The site on this bacterial HNH domain-containing protein poses a problem of mixed chemistry. Its helices and loops place nonpolar side chains beside both acidic and basic ones, so a binder has to cover greasy surface without burying unpaired charges. The binder here is a nanobody. Every structure and effect described below comes from structure prediction, and binding has not been measured.

Target sequence: MSKKKALRAAFREAVFSRAKHRCECCGVAGFDRQAGSGNGVPLDAHHIEDRHTFAHGGYVLENGIAVCDDCHLKAEAYHMNREPEPGFWPHELYAKIGSSHADALAADAEHAERPSTN

Starting nanobody sequence: QVQLQESGGGLVQAGGSLRLSCAASGRDLFIGTMGWFRQAPGKEREFVAAIRLRNGETKYVDSVKGRFTISRDNSKNTVYLEMNSLKPEDTAVYYCGASYQLRLGNLREEDFDYWGQGTQVTVSS

A model of the two together, with the target as the first chain:
């Protein structure tokens, strides 16, 4: 398994564990879409700010939020046209998970500073 | 996957000090918070202190404010609890926990994803 594939899988697991397998926007219970099936609705681990804006890849828990399909579409509006509805701006999504853009940037920077042991 | 190992517990007289350590291994890039809970005999596990690993923000239960200090050494993946002015009421097994939560408010036992085995702290009068 490639390091990026393993990193993405670990990122999703961490996001869903923090979320207790619920949408962090609306609270609906769900399961990781990549698991294929489960109780409740499918969930995805959405990146609040675009990953390309992070110097070291942006796979940081501080920028990830668990979302159901309905909330995922609303959150994607920011990425597509910068006009999300109220409640789905990046600063609002960060607030839902106890994070900030600054926290996400700091977390991403730590990836460059940590020695690889794997 | 994270493994947590506590150390530094022991027997101490009231008014004394101890420093607990919690070393994390199995490195998980996504742990956001580490903290300490304690459990006295016949009681439920209660929150003591937590630290947000990225920014150093801390939270304490009121009964330990001013006496206990939580800190982190990023280079050692270790969190510390410095306990001063210890009282017999502080006697408990102290458990280190690690959490994917990023908020320190209202942290409960169920918000922690990994736990150590505990270290006994006994404060004699």
């Amino acid at each position: 398994m490639s390091k990026k594939k393993a990193l993405r899988a670990a990122f999703r697991e961490a996001v869903f564990s923090r979320a207790k397998h619920r949408c962090e926007c609306c609270g609906v219970a769900g399961f990781d879409r990549q698991a294929g099936s489960g109780n409740g609705v499918p969930l995805d681990a959405h990146h609040i700010e675009d990953r390309h804006t992070f110097a070291h890849g942006g796979y940081v828990l501080e920028n990830g939020i668990a979302v159901c399909d309905d909330c995922h579409l609303k959150a994607e509006a920011y990425h597509m046209n910068r006009e999300p509805e109220p409640g789905f701006w990046p600063h609002e999504l960060y607030a839902k998970i106890g994070s900030s853009h600054a926290d996400a940037l700091a977390a991403d920077a730590e990836h460059a500073e940590r020695p690889s042991t794997n | 996957q994270v493994q947590l190992q506590e150390s530094g517990g022991g027997l101490v007289q009231a008014g004394g000090s101890l420093r607990l350590s919690c070393a994390a291994s199995g490195r998980d890039l996504f742990i956001g918070t580490m903290g300490w809970f304690r459990q006295a005999p016949g009681k439920e596990r209660e929150f003591v202190a937590a630290i947000r690993l990225r920014n150093g923000e801390t939270k304490y239960v009121d009964s330990v404010k001013g006496r206990f200090t939580i800190s982190r050494d990023n280079s050692k993946n270790t969190v510390y609890l410095e306990m001063n002015s210890l009282k017999p009421e502080d006697t408990a097994v102290y458990y280190c926990g690690a959490s994917y939560q990023l908020r320190l408010g209202n942290l409960r036992e169920e918000d922690f994803d990994y736990w150590g085995q505990g270290t006994q702290v006994t404060v004699s009068s």

Residues are numbered sequentially along each chain, not by an antibody scheme. Mutations are always in the nanobody, and each candidate is compared with the parent sequence, the best design up to that point.

The first candidate combines Leu29 to Tyr and Phe30 to Tyr in CDR1 with Arg54 to Lys in CDR2. Leu29 rests on target His111, Phe30 covers a nonpolar patch of Leu7, Ala10, Phe11, Ala14 and Leu61, and Arg54 forms salt bridges with target Glu62 and Glu110. The combination is expected to hurt. Tyr29 moves to target Leu7 and Arg114, Tyr30 leaves Leu7 and hydrogen-bonds to the Tyr59 backbone, and Lys54 keeps the salt bridges. No single mutation can be blamed.

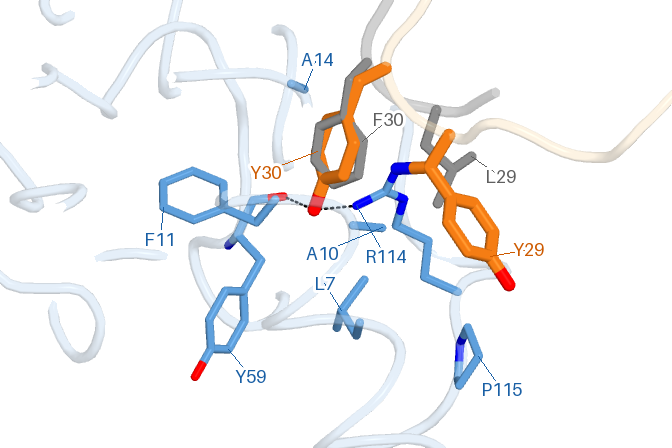
Phe30 to Tyr and Leu29 to Tyr near target Leu7, Phe11, Tyr59 and Arg114, with old side chains in gray, new ones in orange and target residues in blue. These views use one predicted model apiece and draw its polar contacts as dashes; some don't hold up in repeat predictions, and the text doesn't count them.

The next mutation is Leu102 to Tyr in CDR3, where the leucine nestles against target Leu61, Glu62 and Ile97. Predicted affinity decreases sharply. The tyrosine gains hydrogen bonds to target Arg18 and the Ile97 backbone, but these apparently do not compensate for replacing a branched aliphatic side chain with a rigid ring.

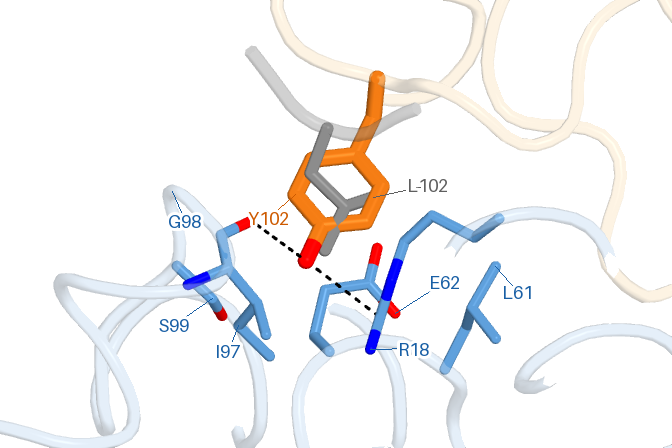
Leu102 to Tyr among target Arg18, Leu61, Glu62 and Ile97.

Gly32 to Ala alters a CDR1 residue that has no stable contact with the target. The modelled interface improves, and this candidate becomes the parent sequence. Ala32 makes no contact either, but the nanobody's Arg52 gains a salt bridge with target Glu62. The benefit is probably indirect, since alanine restricts the backbone more than glycine and may steady the loop.

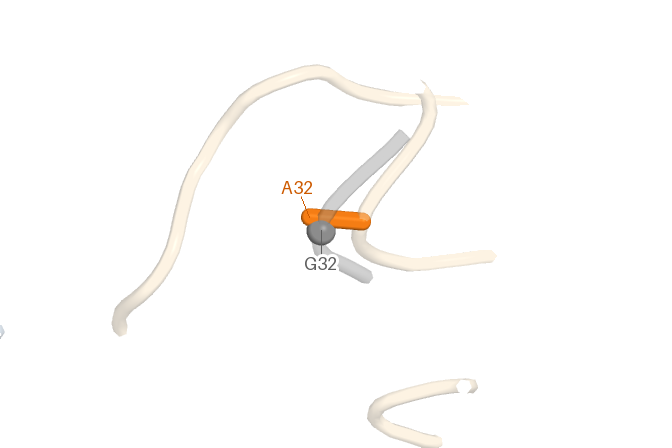
Gly32 to Ala, with no target residue near enough to draw.

Arg103 to Gly removes the side chain of a CDR3 residue that hydrogen-bonds to the backbone of target Ala95 and Lys96 and lies against Gly98. The change is predicted to be harmful. Glycine retains none of these contacts, which suggests that the arginine's reach to the backbone at this helix end is useful.

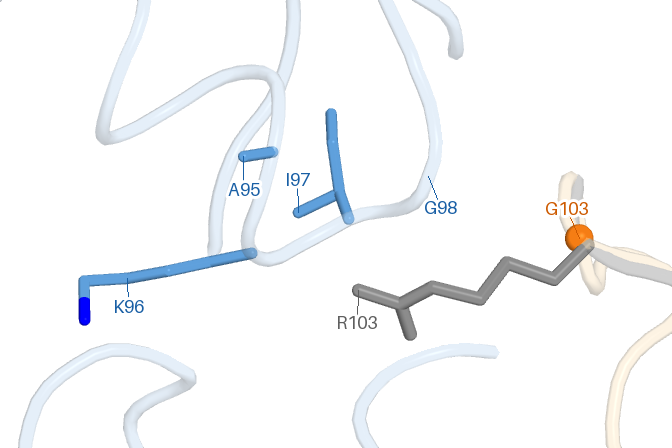
Arg103 to Gly beside target Ala95, Lys96, Ile97 and Gly98.

Phe30 to Tyr, Arg54 to Ser and Leu102 to Arg together alter the contacts with the nonpolar patch, the target's glutamates and Leu61. This candidate is predicted to bind much more weakly. Its position on the target is uncertain, so neither new contacts nor individual effects can be assigned.

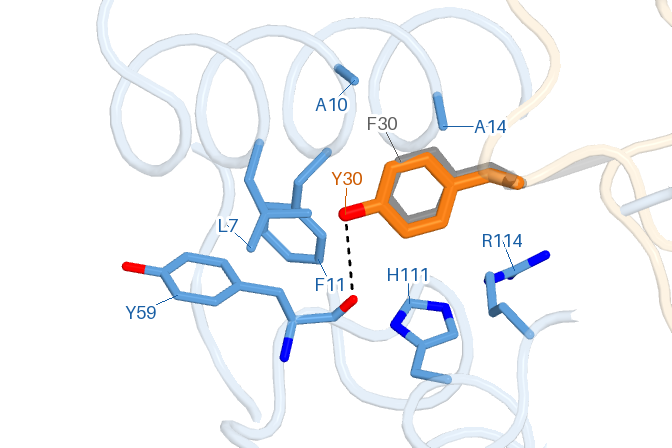
Phe30 to Tyr near target Leu7, Ala10, Phe11 and Ala14.

Leu102 to His places a polar ring where the parent's leucine touches target Leu61 and Glu62. The modelled interface deteriorates markedly. Histidine hydrogen-bonds to the Ile97 backbone but loses Leu61, and nanobody Arg52 parts from Glu62. As with tyrosine, a hydrogen bond seems a poor exchange for the fit of leucine.

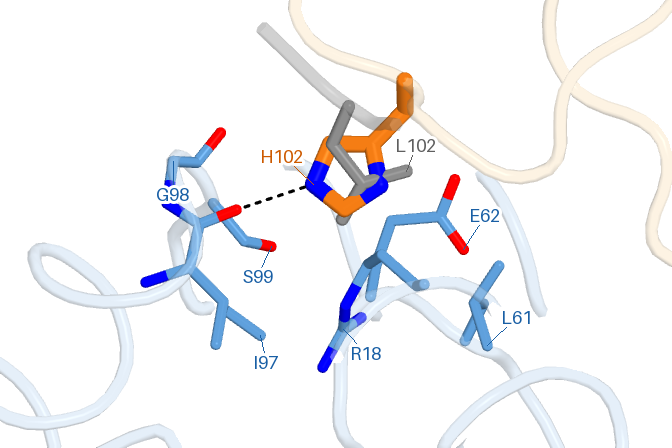
Leu102 to His among target Leu61, Glu62 and Ile97.

Gln101 to Phe replaces a CDR3 residue that hydrogen-bonds to the backbone of target Arg18. It is expected to hurt considerably. The ring lies against Arg18 and Lys20 without that bond, and the salt bridges from Arg52 to target Glu62 and from Arg54 to target Glu110 disappear. The glutamine may therefore help to position the whole nanobody.

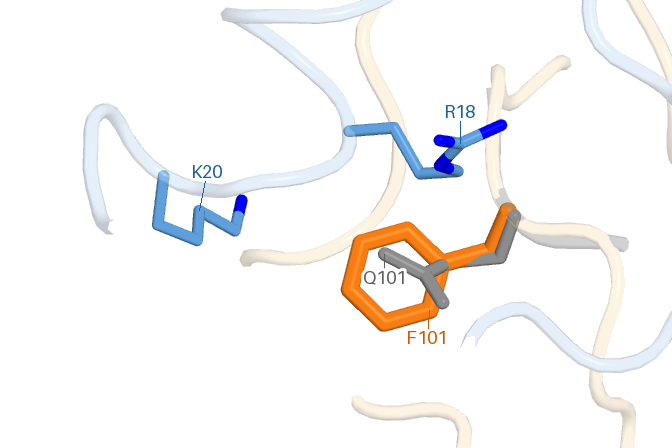
Gln101 to Phe beside target Arg18 and Lys20.

Another candidate carries Arg54 to Phe, Gln101 to Asp and Leu102 to Ser, at residues that engage the target's glutamates, Arg18 backbone and Leu61, respectively. Predicted affinity decreases steeply. No reliable binding arrangement emerges, and the three effects cannot be separated.

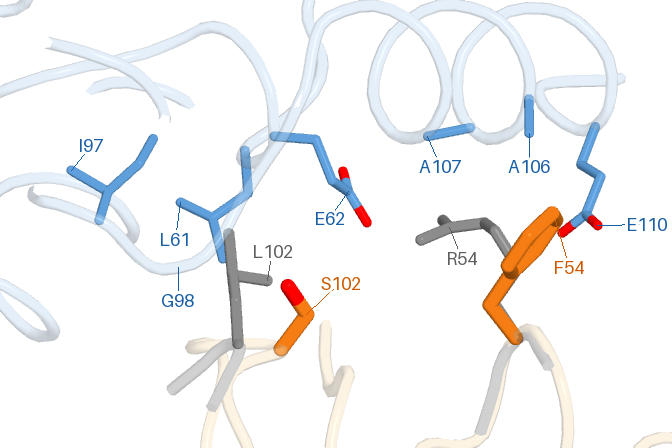
Arg54 to Phe and Leu102 to Ser, overlaid on the parent's pose near target Leu61, Glu62, Ala107 and Glu110.

Leu29 to Phe is next combined with Tyr100 to Ser and Leu102 to Phe. Leu29 only grazes target Leu7 and His111, whereas Tyr100 in CDR3 covers Ala14, Ser17, Arg18 and Leu61, and Leu102 meets Leu61 and Glu62. The set is predicted to be very harmful. The nanobody cannot be placed with confidence, possibly because both CDR3 contacts with Leu61 change at once.

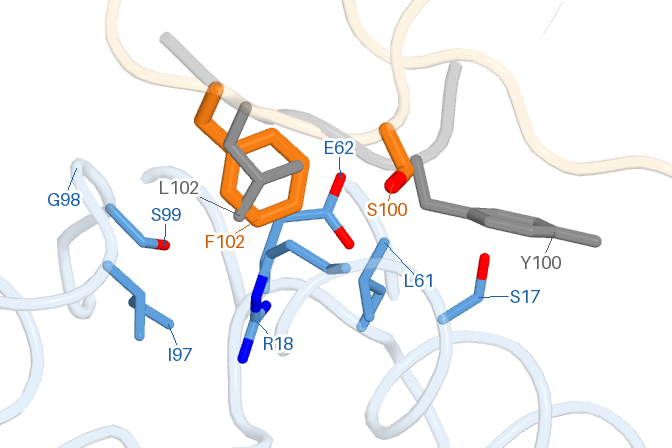
Leu102 to Phe and Tyr100 to Ser near target Ser17, Arg18, Leu61 and Glu62.

Arg52 to Lys, Arg54 to Lys and Asp111 to Pro all affect salt bridges: the arginines pair with the target's glutamates, and Asp111 in CDR3 with target Lys20. The candidate is predicted to bind far more weakly. Lys52 and Pro111 make no lasting contact, while Lys54 forms no salt bridge and approaches the like charge of target Arg114. The combined loss of charge pairing is a plausible cause.

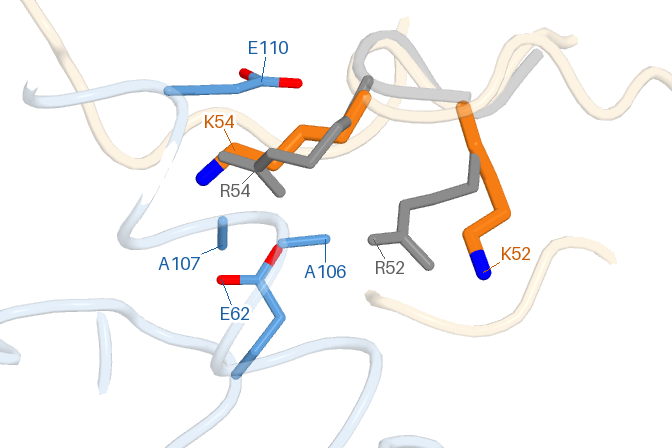
Arg54 to Lys and Arg52 to Lys near target Glu62, Ala107 and Glu110.

Arg52 to Ser changes only the CDR2 arginine paired with target Glu62. The modelled interface deteriorates. Serine is out of contact, Arg54 loses target Glu110 as framework Lys76 picks it up, and Arg103 loses its bond to target Lys96. A long, basic side chain at position 52 appears to support neighbouring contacts as well as its own.

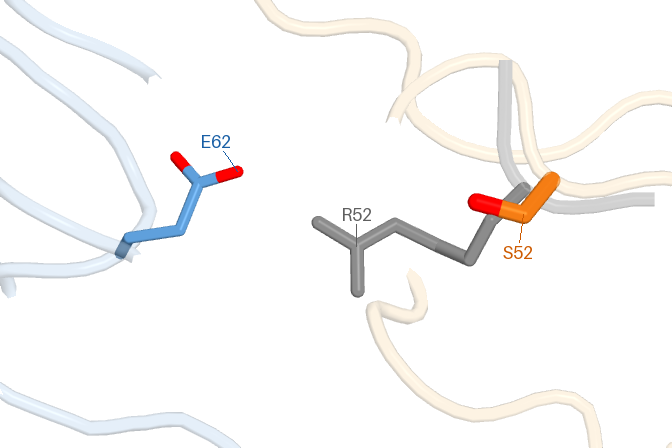
Arg52 to Ser near target Glu62.

Phe30 to Val, Tyr100 to Ser and Leu102 to Gln replace residues that surround target Leu61 and extend over Ala14. Together they are expected to hurt severely. The model finds no dependable placement, perhaps because too much nonpolar surface is removed.

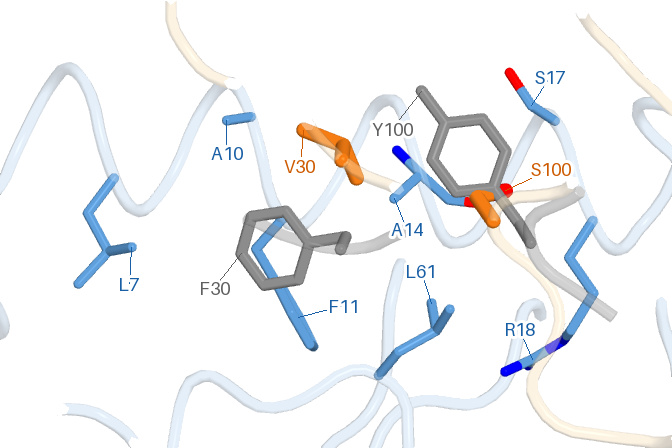
Phe30 to Val and Tyr100 to Ser, overlaid on the parent's pose near target Phe11, Ala14, Arg18 and Leu61.

Phe30 to Trp comes with Arg103 to Ile and Glu110 to Asp. Phe30 covers the nonpolar patch, Arg103 binds the target backbone, and the nanobody's own Glu110, in CDR3, pairs with target Lys20. Predicted affinity decreases. Trp30 keeps the patch and hydrogen-bonds to the Tyr59 backbone, and Asp110 keeps the salt bridge. Ile103 touches target Ile97 and Gly98 but lacks the arginine's hydrogen bonds, and Arg52 loses Glu62. The cost at position 103 would fit the glycine result, although it is not isolated here.

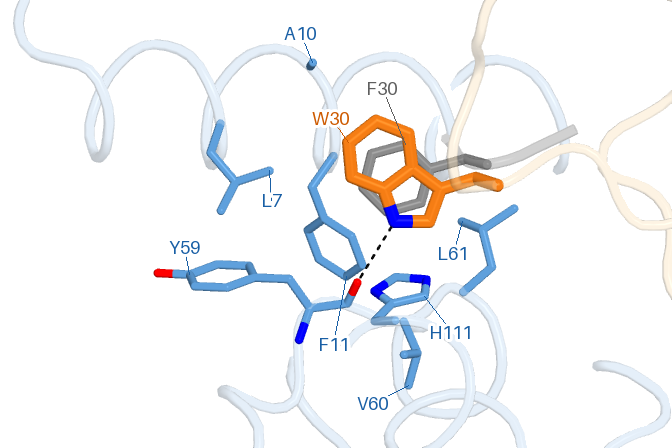
Phe30 to Trp near target Leu7, Phe11, Tyr59 and Leu61.

Arg54 to Tyr replaces the side chain that pairs with target Glu62 and Glu110 and lies over Ala107. This single mutation is predicted to be strongly harmful. The binding arrangement becomes uncertain, so contacts cannot show whether the lost charge or the bulky ring is responsible.

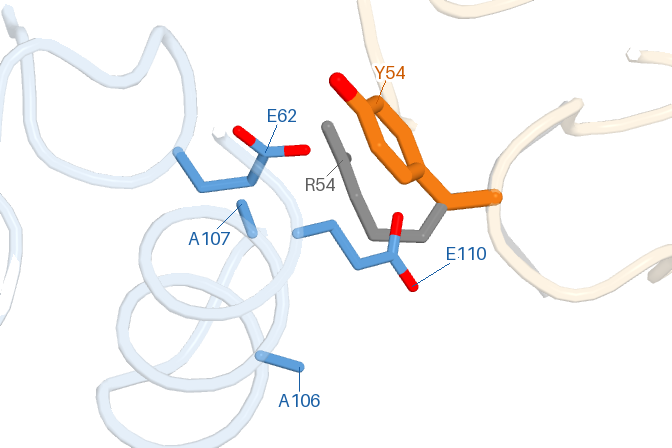
Arg54 to Tyr, overlaid on the parent's pose near target Glu62, Ala106, Ala107 and Glu110.

Tyr100 to Trp enlarges the ring resting on target Ala14, Ser17, Arg18 and Leu61. The modelled interface deteriorates substantially. Tryptophan reaches Glu13 but leaves Arg18, and nanobody Arg52 shifts from Glu62 to target Asp103 and the Gly98 backbone. The larger ring probably fits this space less well.

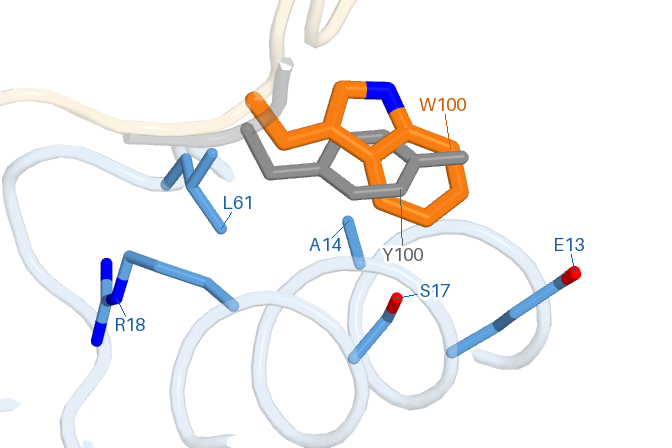
Tyr100 to Trp beside target Glu13, Ala14, Ser17, Arg18 and Leu61.

Glu110 to Met removes the charge from a nanobody residue paired with target Lys20. It is predicted to be harmless, with no clear gain, and the parent sequence is kept. Methionine only brushes the lysine. The salt bridge seems dispensable, perhaps because nanobody Asp111 also pairs with Lys20.

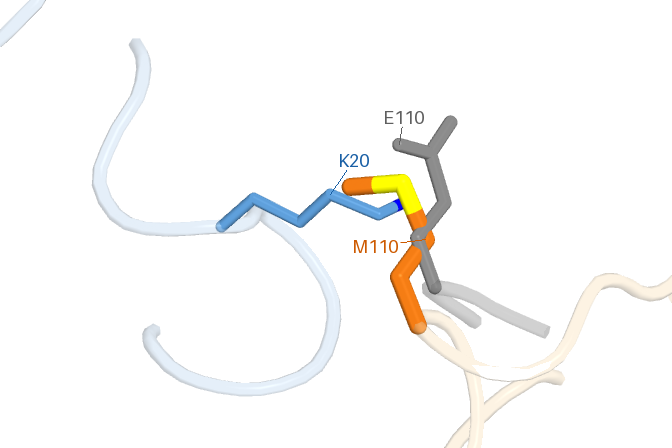
Nanobody Glu110 to Met beside target Lys20.

Phe30 to Ile, Arg54 to Leu and Tyr100 to His change the residues on the nonpolar patch, the glutamates and the Ala14 to Arg18 stretch. This candidate is predicted to bind more tightly and becomes the parent sequence. Ile30 covers the patch except for Leu7, and Leu54 lies against target Asp103, Ala106 and Ala107. His100 keeps the tyrosine's contacts and hydrogen-bonds to target Ser17, as does nanobody Asp113, while Arg52 exchanges Glu62 for Asp103. Credit cannot be divided, but position 54 evidently needs no charge in this setting, which points to the ring as the likelier problem with Tyr54.

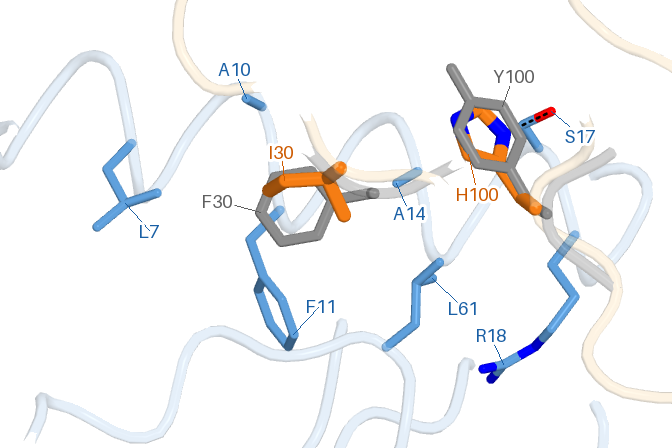
Phe30 to Ile and Tyr100 to His near target Phe11, Ala14, Ser17, Arg18 and Leu61.

Leu54 to Ser shrinks the side chain now touching target Asp103, Ala106 and Ala107. It is expected to help and is carried forward. Serine keeps only Ala107, but framework Asn74 now meets target Glu110, and Leu102 reaches target Ser99. A small side chain may let the nanobody settle closer to this helix. Ser54 also appears in an earlier, much poorer candidate, so that loss probably reflects its companion mutations or its different parent.

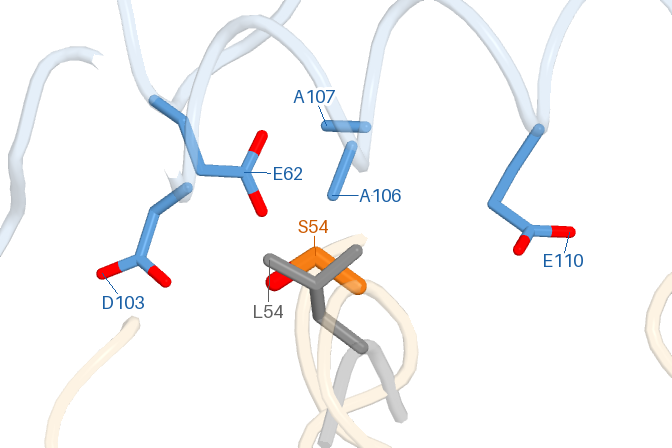
Leu54 to Ser near target Asp103, Ala106, Ala107 and Glu110.

This candidate is the best overall. It differs from the start by Phe30 to Ile, Gly32 to Ala, Arg54 to Ser and Tyr100 to His, and is predicted to bind much more tightly, with a confidently modelled interface.

Final nanobody sequence: QVQLQESGGGLVQAGGSLRLSCAASGRDLIIATMGWFRQAPGKEREFVAAIRLSNGETKYVDSVKGRFTISRDNSKNTVYLEMNSLKPEDTAVYYCGASHQLRLGNLREEDFDYWGQGTQVTVSS

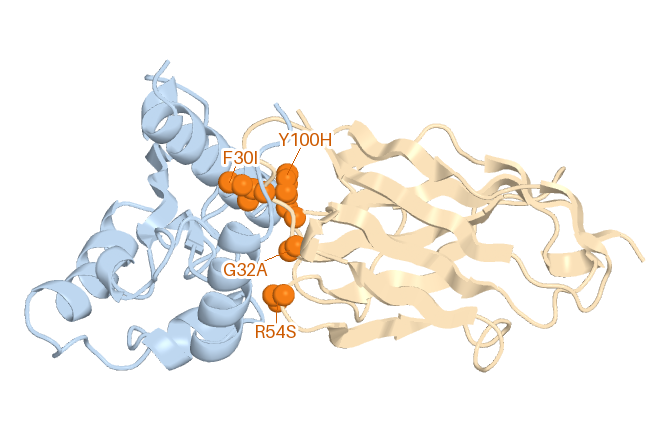
The final complex, with the target in pale blue, the nanobody in pale orange and the side chains that differ from the start as orange spheres.

Against this target, the predictions favor a nonpolar side chain at nanobody position 30 over target Ala10, Phe11, Ala14 and Leu61, a modest ring such as histidine at 100 beside Ser17 and Arg18, and leucine at 102 near Glu62 and Ile97. Polar anchors surround this core: Gln101 and Arg103 bind the target backbone, Arg52 pairs with target Asp103, and Asp111 pairs with target Lys20. Alanine is preferred to glycine at 32 and serine to leucine at 54, while the charge at nanobody position 110 appears optional. The predictions disfavor tryptophan at 100, rings at 54, 101 or 102, and shortening the arginines at 52 and 103.